Side-chain replacements in a minibinder against a bacterial 3'-5' exonuclease

The target was a bacterial 3'-5' exonuclease, or possibly one domain of it, with this sequence: MTTFTAIDFETANNARDSACAIGLVRVEQGKIVAEAVHLIRPPSLEFRFTWVHGITRDDVADAPDFATLWPEIAPFFEGVDFISAHNARFDRGVLEGCCDTYGLTPPPLPYLCTVDLARKMWNLRPTKLPDVCRYLAIPLDHHRADSDSRACAAIVIAALEDGWQHAAA

The starting design was a minibinder of 64 residues: MEWKEYRFELRGYRVTIEVNAEEGVRIYIRSPDGPLSRLRVNNEFPSDEAALQFGLDYADRATR

Co-folded model of the target and the binder:
């Protein structure tokens, strides 16, 4: 019924195209059908956020750039109803920024912000990813793209189980 | 049913492919500096051989 892909980006610096990791979790009919995590070599190897996510310039030196990874990333968006992310404005900006830098077309899909979803469904305050995960008893190793994207997917699955419908969003 | 594991080097990367036709395929790609990517597909495949071929095709693309 509902098909979506949850994403989470880690970025090297403040540039929108500085993605250094992406997590993707595709969900079909409430089941995780595919998951991926990729390190990404950003256009600049200036790293300002290693203290947050633990990724260094050395970790990505041998990684493919975003354009090289796109054939592996883009299929996660085929046939989905929406892309979800926690603070979706950020992840949309990064996806669009990376696509722009490499001459790629971002998926023409709506985004579902799991911050907004958690506020709507459970009236949660605060609504940072750890807070929502604590409320829903979702395991989280925060600031790792695989754990964060899986947690984001789990939030949407929980909302669907509680009666949320995408068409109403 | 048991997962079958295949390990090899491809273009300087260490690749691990795990297959189980009833459960899916898992691919891990590592450089000398550590893990680079992971893919897990949770689907049935016609056979372990088909799942392995899927993983091999993925690894070929991911290491170019």
């Amino acid at each position: 019924m509902t098909t979506f892909t949850a994403i989470d980006f880690e970025t090297a610096n403040n540039a929108r195209d500085s993605a250094c990791a992406i997590g993707l979790v595709r969900v079909e009919q409430g089941k995780i059908v595919a998951e991926a995590v990729h390190l990404i070599r950003p256009p600049s190897l200036e790293f300002r956020f290693t203290w947050v996510h633990g990724i260094t310039r050395d970790d990505v030196a041998d990684a493919p750039d975003f354009a090289t990874l796109w054939p592996e990333i883009a299929p996660f968006f085929e046939g989905v109803d929406f892309i979800s992310a926690h603070n979706a404005r950020f992840d949309r900006g990064v996806l669009e920024g990376c696509c722009d830098t490499y001459g790629l077309t971002p998926p023409p899909l709506p985004y579902l912000c799991t911050v907004d979803l958690a506020r709507k469904m459970w009236n949660l305050r605060p609504t940072k990813l750890p807070d929502v995960c604590r409320y829903l008893a979702i395991p989280l190793d925060h600031h790792r793209a695989d754990s964060d994207s899986r947690a984001c997917a789990a939030i949407v699955i929980a909302a669907l189980e509680d009666g949320w419908q995408h068409a109403a969003a | 049913m048991e997962w079958k594991e295949y390990r090899f080097e491809l273009r300087g990367y260490r690749v691990t492919i795990e297959v189980n036709a009833e459960e899916g395929v898992r691919i891990y790609i590592r450089s000398p500096d550590g893990p680079l990517s992971r893919l897990r597909v949770n689907n049935e495949f016609p056979s372990d051989e088909a799942a392995l071929q899927f993983g091999l095709d993925y690894a070929d693309r991911a290491t170019r």

The site comprised a target strand, Ile32 to Leu39, and nearby helices and loops carrying Asp58, Asp62, Glu72, Phe76 and Arg150. The binder's fourth strand paired with that target strand through backbone hydrogen bonds, while its helix lay against the target's Glu72. All structures and binding effects described here were computed, not measured. Each variant was made from the best design so far and compared with it.

The first variant carried N42M. In the binder's fourth strand, Asn42 had hydrogen-bonded to the backbone of target Ile32, and had paired with and rested against target Val33. My read on N42M was a probable large loss in predicted affinity. No reliable placement on the target emerged, so losing the Ile32 bond was only a plausible cause. The starting design stayed.

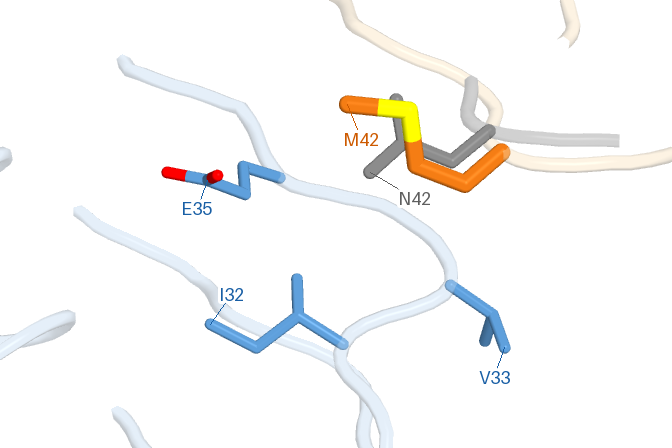
N42M beside target Ile32, Val33 and Glu35, with the old side chain gray, the new one orange and target residues blue. The close-ups each come from a single predicted structure, whose polar contacts are dashed; the description keeps to bonds found in a majority of the models.

S37Y replaced a serine on the same strand that had leaned on the target's His38. This seemed to hurt predicted binding badly and was set aside. The complex could not be modelled with confidence, though a tyrosine ring may have been too bulky for the space.

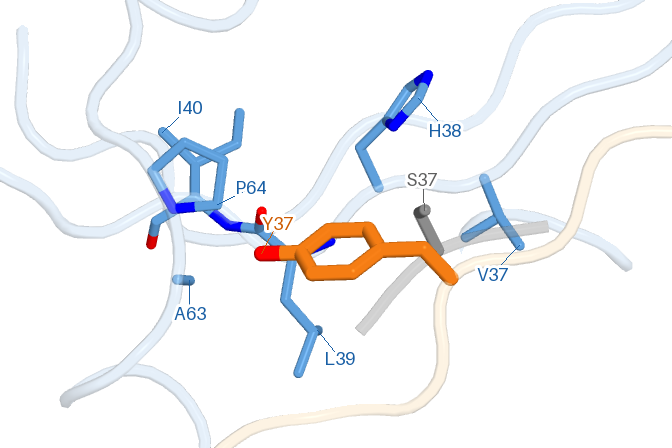
S37Y, overlaid on the earlier pose, near target Val37, His38, Leu39 and Pro64.

L36A and Y58H came together. Binder Leu36 had paired its backbone with target Leu39 and nestled against that residue and Ala63, while Tyr58, in the binder's helix, had touched target Glu72. Predicted binding deteriorated sharply, and neither was kept. Without a trustworthy arrangement of the complex, the two effects could not be traced or separated.

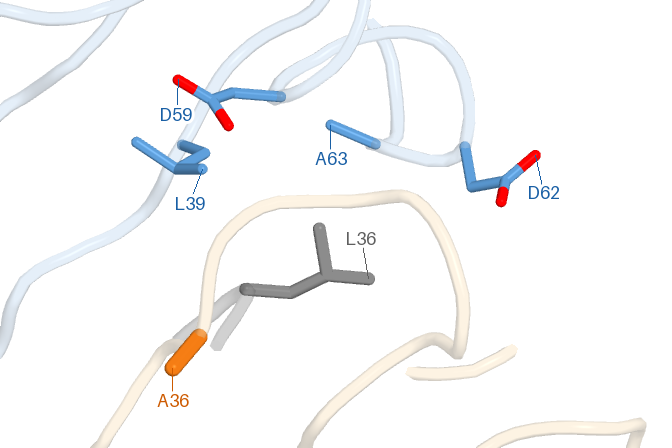
L36A, overlaid on the earlier pose, near target Leu39, Asp59, Asp62 and Ala63.

The next variant combined R40K and A62M. Binder Arg40 had paired with the backbone of target Glu35, close to the target's similarly charged Arg150, and Ala62 in the binder's helix had made no steady contact. The binder ended up with far better predicted binding, making this the best design so far. Lys40 kept both the pairing and the positive neighbor. Met62 reached target His38, Leu69 and Glu72, and binder Ser37 switched from resting on His38 to hydrogen-bonding with it. Filling empty space beside the helix was a likely benefit, but neither replacement was tested alone.

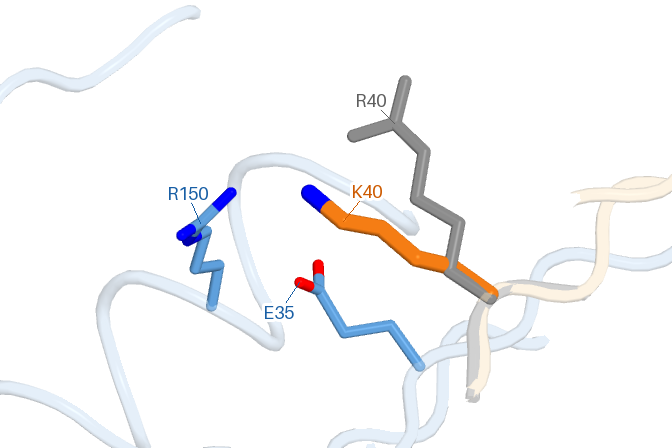
R40K with target Glu35 and Arg150.

R38T replaced a strand arginine that had paired with and lain against target Val37, and had touched target Asp146 and formed a salt bridge to it. Upon R38T, the complex was predicted to form more readily, and the replacement was carried forward. Thr38 retained only the backbone bond to Val37, so the contacts did not explain the gain. Threonine's preference for strands may have outweighed a salt bridge made by a long, flexible side chain.

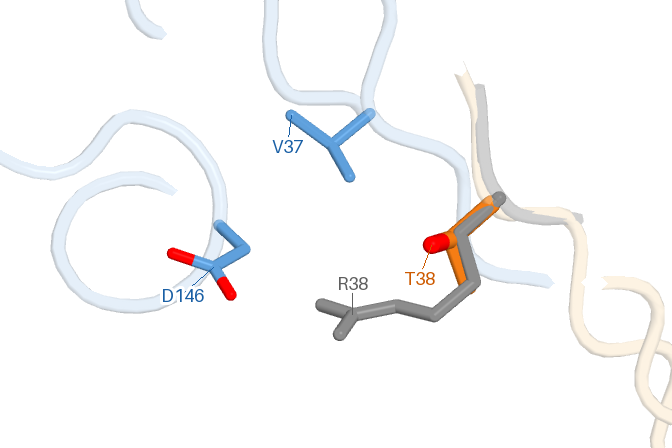
R38T with target Val37 and Asp146.

The binder was next changed by R61N, at a helix arginine that had formed a salt bridge with target Glu72. What followed for predicted binding was impairment, so Arg61 stayed. Asn61 hydrogen-bonded to Glu72, while binder Lys40 and Tyr58 gained contacts with target Glu35 and His38, respectively. These apparently could not make up for losing a positive charge opposite the glutamate.

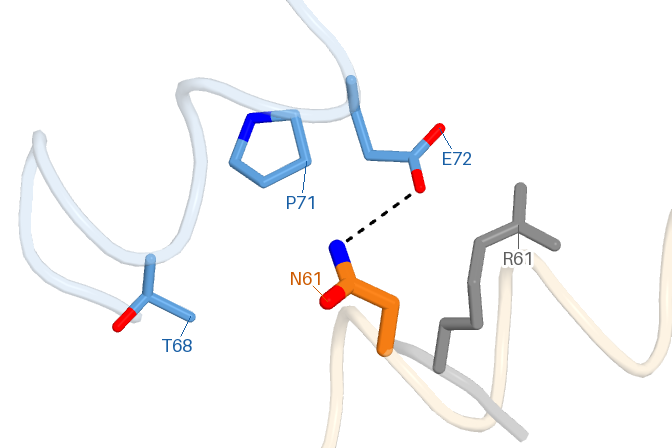
R61N with target Thr68, Pro71 and Glu72.

T38M and N42I both altered the pairing strand. Binder Thr38 had made only its backbone bond to target Val37, and Asn42 had engaged target Ile32 and Val33. I read this pair as a probable loss in computed affinity, and it was dropped. Met38 added contact with target Ala36 and Val37. Ile42 touched Ile32 and Val33 and stayed paired, but could not hydrogen-bond to Ile32 through its side chain. That fitted the N42M result, although Met38 may have contributed.

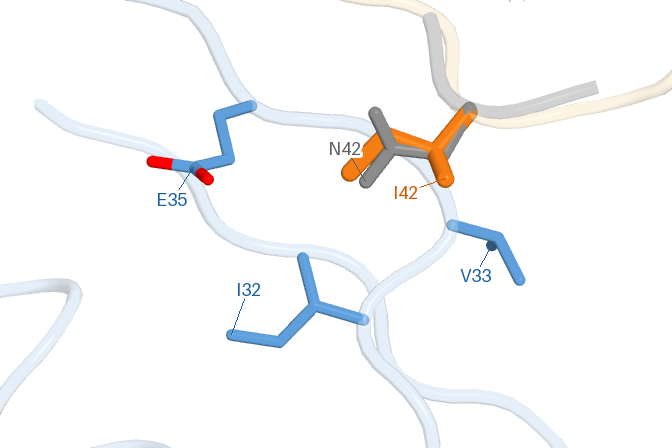
N42I with target Ile32, Val33 and Glu35.

L36A was then paired with V41S. Binder Leu36 had sat against target Leu39 and Ala63, whereas Val41, on the same strand, had only grazed target Val33 and Ala34. In the model, the pair seemed to hurt binding greatly and was not kept. Ala36 held its backbone bond but lost the side-chain contacts, Ser41 remained marginal, and the binder's own Leu39 came away from target Phe76. Reduced hydrophobic burial was a likely reason, with either replacement possibly responsible.

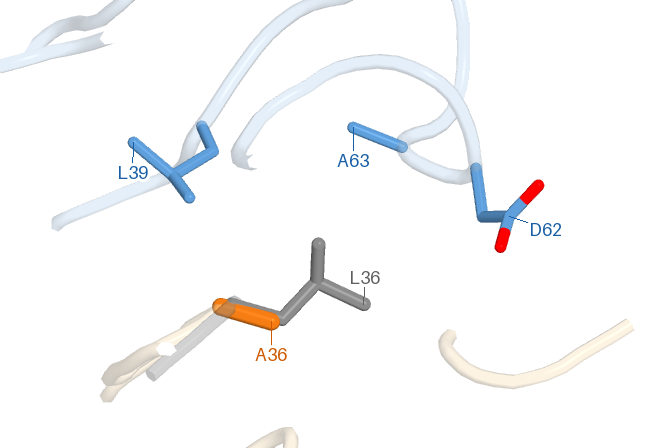
L36A with target Leu39, Asp62 and Ala63.

Another variant joined D33M with M62L. Asp33, in a binder loop, had touched target Asp58 and lain near the negative charge of target Asp62. Binder Met62 had contacted target Leu69 and Glu72. Predicted binding of the target improved, and both replacements entered the best design so far. Met33 still touched Asp58, now without a charge, while Leu62 touched only Glu72. Relief of repulsion at this acidic patch was a reasonable inference, though the variant did not isolate it.

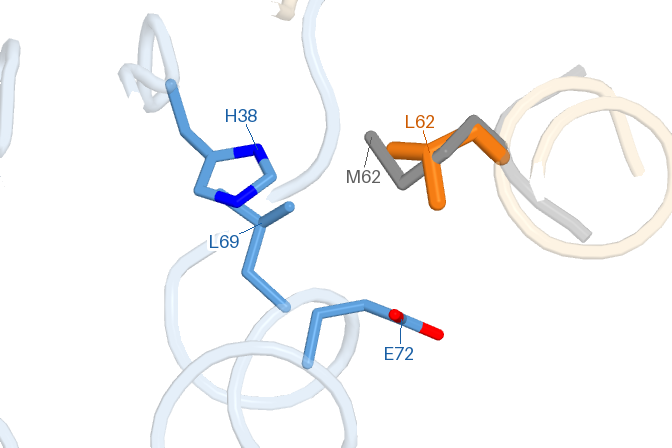
M62L with target His38, Leu69 and Glu72.

T38I and L62N replaced the threonine paired with target Val37 and the leucine resting on target Glu72. With these, the binder was predicted to end up binding worse, and neither was retained. Ile38 added side-chain contact with Val37, and Asn62 added a hydrogen bond to Glu72. Binder Ser31 gained a bond to target Asp62, while binder Ser37 traded its bond to target His38 for simple contact. Stripping water from a polar asparagine may have cost more than its new bond repaid, but Ile38 could also have mattered.

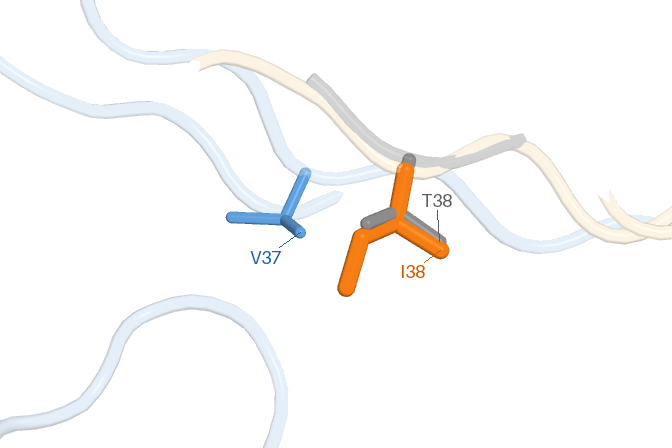
T38I with target Val37.

S37T came with K40Q. Binder Ser37 had hydrogen-bonded to target His38, and Lys40 had paired with target Glu35 near target Arg150. Upon these replacements, the modelled complex formed less readily, so both were discarded. Thr37 kept the hydrogen bond and also pressed on His38, while Gln40 stayed paired and removed the like charge. These contacts looked favorable and left the loss unexplained.

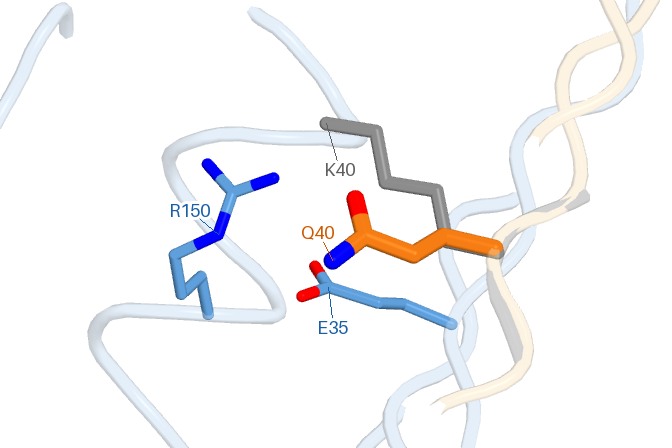
K40Q with target Glu35 and Arg150.

The binder was then changed by S37L and T38I, where serine had bonded to target His38 and threonine to the backbone of target Val37. A large impairment of predicted binding followed, and the pair was dropped. Leu37 touched His38 without a hydrogen bond, and Ile38 again lay against Val37. Together with the tyrosine and threonine variants, this suggested little room at binder position 37, although only tyrosine had been tested alone.

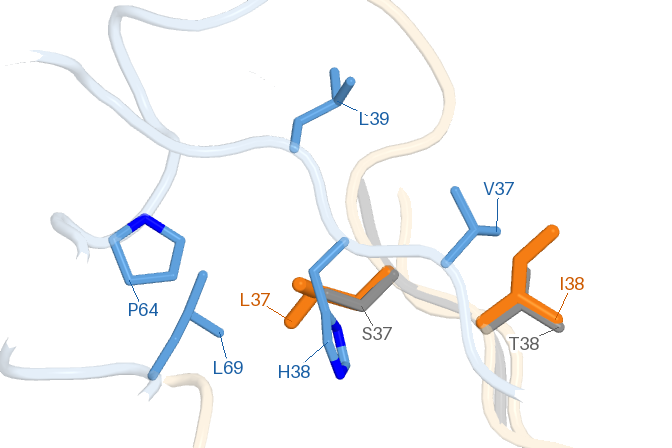
T38I and S37L with target Val37, His38, Leu39, Pro64 and Leu69.

T38Y and Y58N replaced the threonine paired with target Val37 and the helix tyrosine lying on target Glu72. My read was a probable steep loss in predicted affinity, leaving the best design so far unchanged. Tyr38 spread over target Glu35, Ala36, Val37 and Asp146 and hydrogen-bonded to Arg150, whereas Asn58 made no lasting contact. Either bulk on the strand or a looser helix might have been responsible.

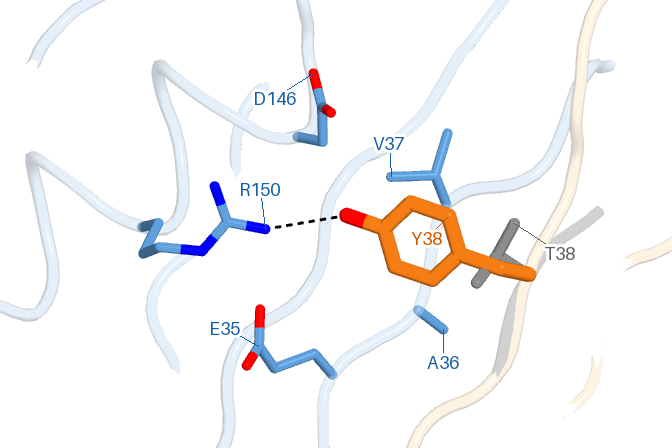
T38Y with target Glu35, Ala36, Val37, Asp146 and Arg150.

Y13H was combined with L39F. Tyr13, on the binder's second strand, had just brushed target Asp62, and binder Leu39 had rested against target Phe76. The combination seemed to hurt computed binding severely and was set aside. His13 had no steady partner, while Phe39 still met Phe76. The larger ring may have fitted poorly, but the contacts did not account for so large a drop.

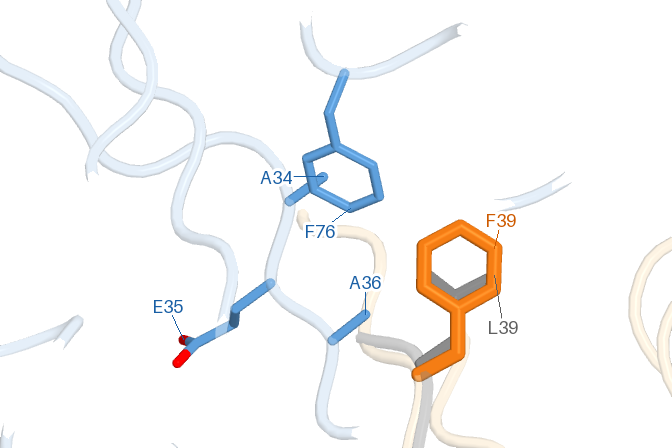
L39F with target Ala34, Glu35, Ala36 and Phe76.

L39F was also tried with R61A, replacing the leucine against target Phe76 and the arginine bridged to target Glu72. Modelled binding deteriorated greatly, and neither was kept. Phe39 again reached Phe76, but Ala61 scarcely met Glu72. Losing the salt bridge probably contributed, as with R61N, and the phenylalanine may have added to the cost.

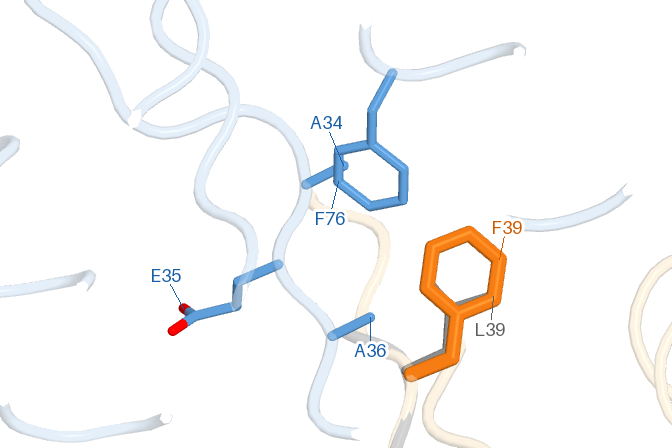
L39F beside target Ala34, Glu35, Ala36 and Phe76.

Y58S alone replaced the helix tyrosine that had lain on target Glu72. The binder was predicted to end up binding about as well as before, and Tyr58 stayed. Ser58 hydrogen-bonded to Glu72, and binder Arg61 settled against that same glutamate. Binder Tyr13 and Lys40 gained contacts with target Asp62 and Glu35, respectively. These adjustments may have offset the missing ring.

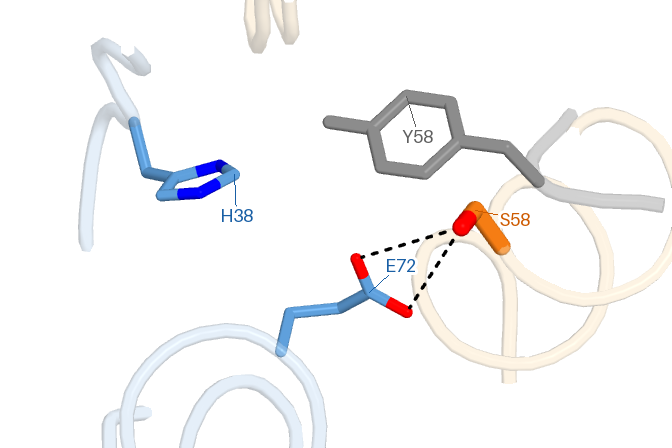
Y58S with target His38 and Glu72.

Y13F and N42G replaced the tyrosine that had skimmed target Asp62 and the asparagine that had held target Ile32 and Val33. Upon this change, the complex was expected to form far less readily, and the variant was dropped. Phe13 rested on Asp62, while Gly42 kept only the backbone bond to Val33. Every replacement of Asn42 had removed the side chain that bonded to Ile32, making that a likely shared cause, and glycine may also have loosened the strand.

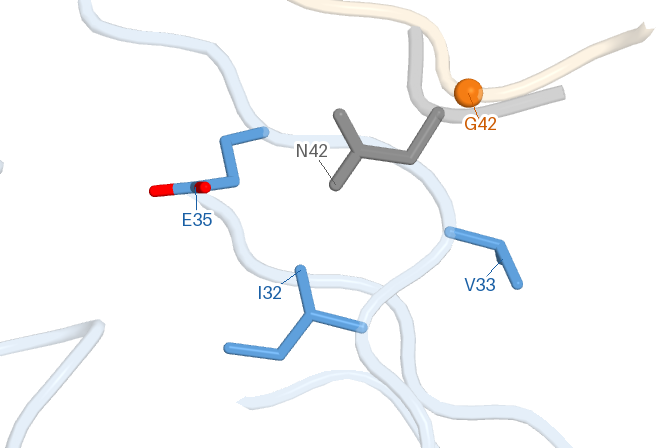
N42G with target Ile32, Val33 and Glu35.

The binder was changed by L39Y and L62M, at leucines that had touched target Phe76 and Glu72, respectively. What followed was a predicted impairment of binding, so both leucines stayed. Tyr39 still met Phe76, and Met62 reached target Leu69 as well as Glu72. A poor aromatic fit at binder position 39 would agree with both phenylalanine variants, though none of these isolated it.

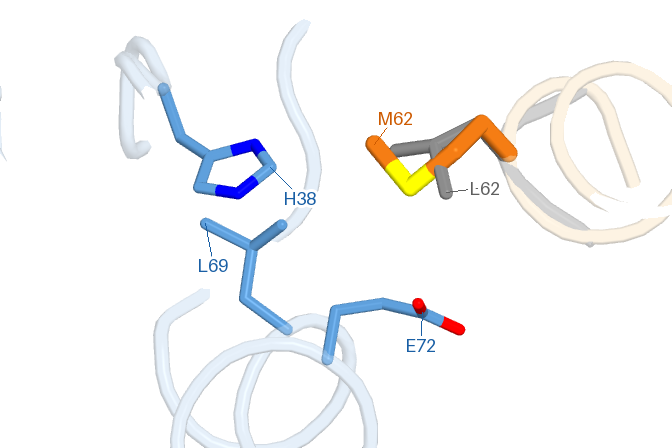
L62M with target His38, Leu69 and Glu72.

The best design overall carried D33M, R38T, R40K and A62L, the last reached by way of methionine. It had a confidently modelled interface and was predicted to bind far better than the start. Its sequence was: MEWKEYRFELRGYRVTIEVNAEEGVRIYIRSPMGPLSTLKVNNEFPSDEAALQFGLDYADRLTR

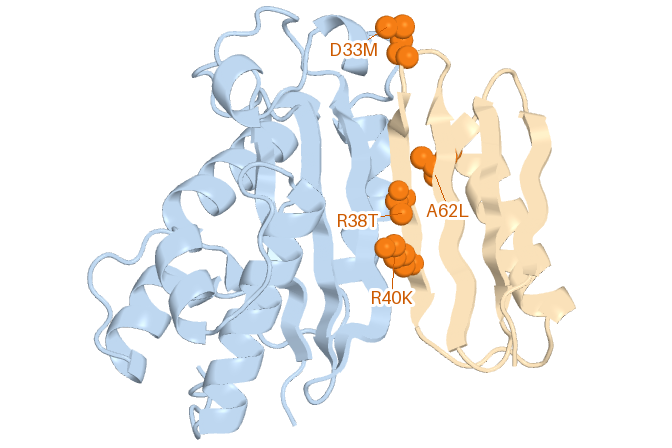
The final complex, with the target pale blue, the binder pale orange and side chains that differ from the start as orange spheres.

The predictions favored a binder strand whose positions 36, 38, 40 and 42 paired with the backbones of target Leu39, Val37, Glu35 and Val33. Along it, they favored leucine at 36 against target Leu39 and Ala63, a small serine at 37 bonding to target His38, leucine at 39 against target Phe76, and asparagine at 42 bonding to target Ile32. Threonine was preferred to arginine at 38, and lysine was accommodated at 40 despite target Arg150.

In the binder's helix, the predictions favored arginine at 61 and a hydrophobic side chain at 62, both facing target Glu72, while 58 accepted tyrosine or serine. An uncharged residue at binder position 33 appeared to suit the target's acidic patch. The predictions argued against bulk at 37 and against giving up Asn42 or Arg61. On the weaker evidence of paired replacements, they also disfavored alanine at 36, aromatic rings at 39 and larger side chains at 38, even where these added contacts.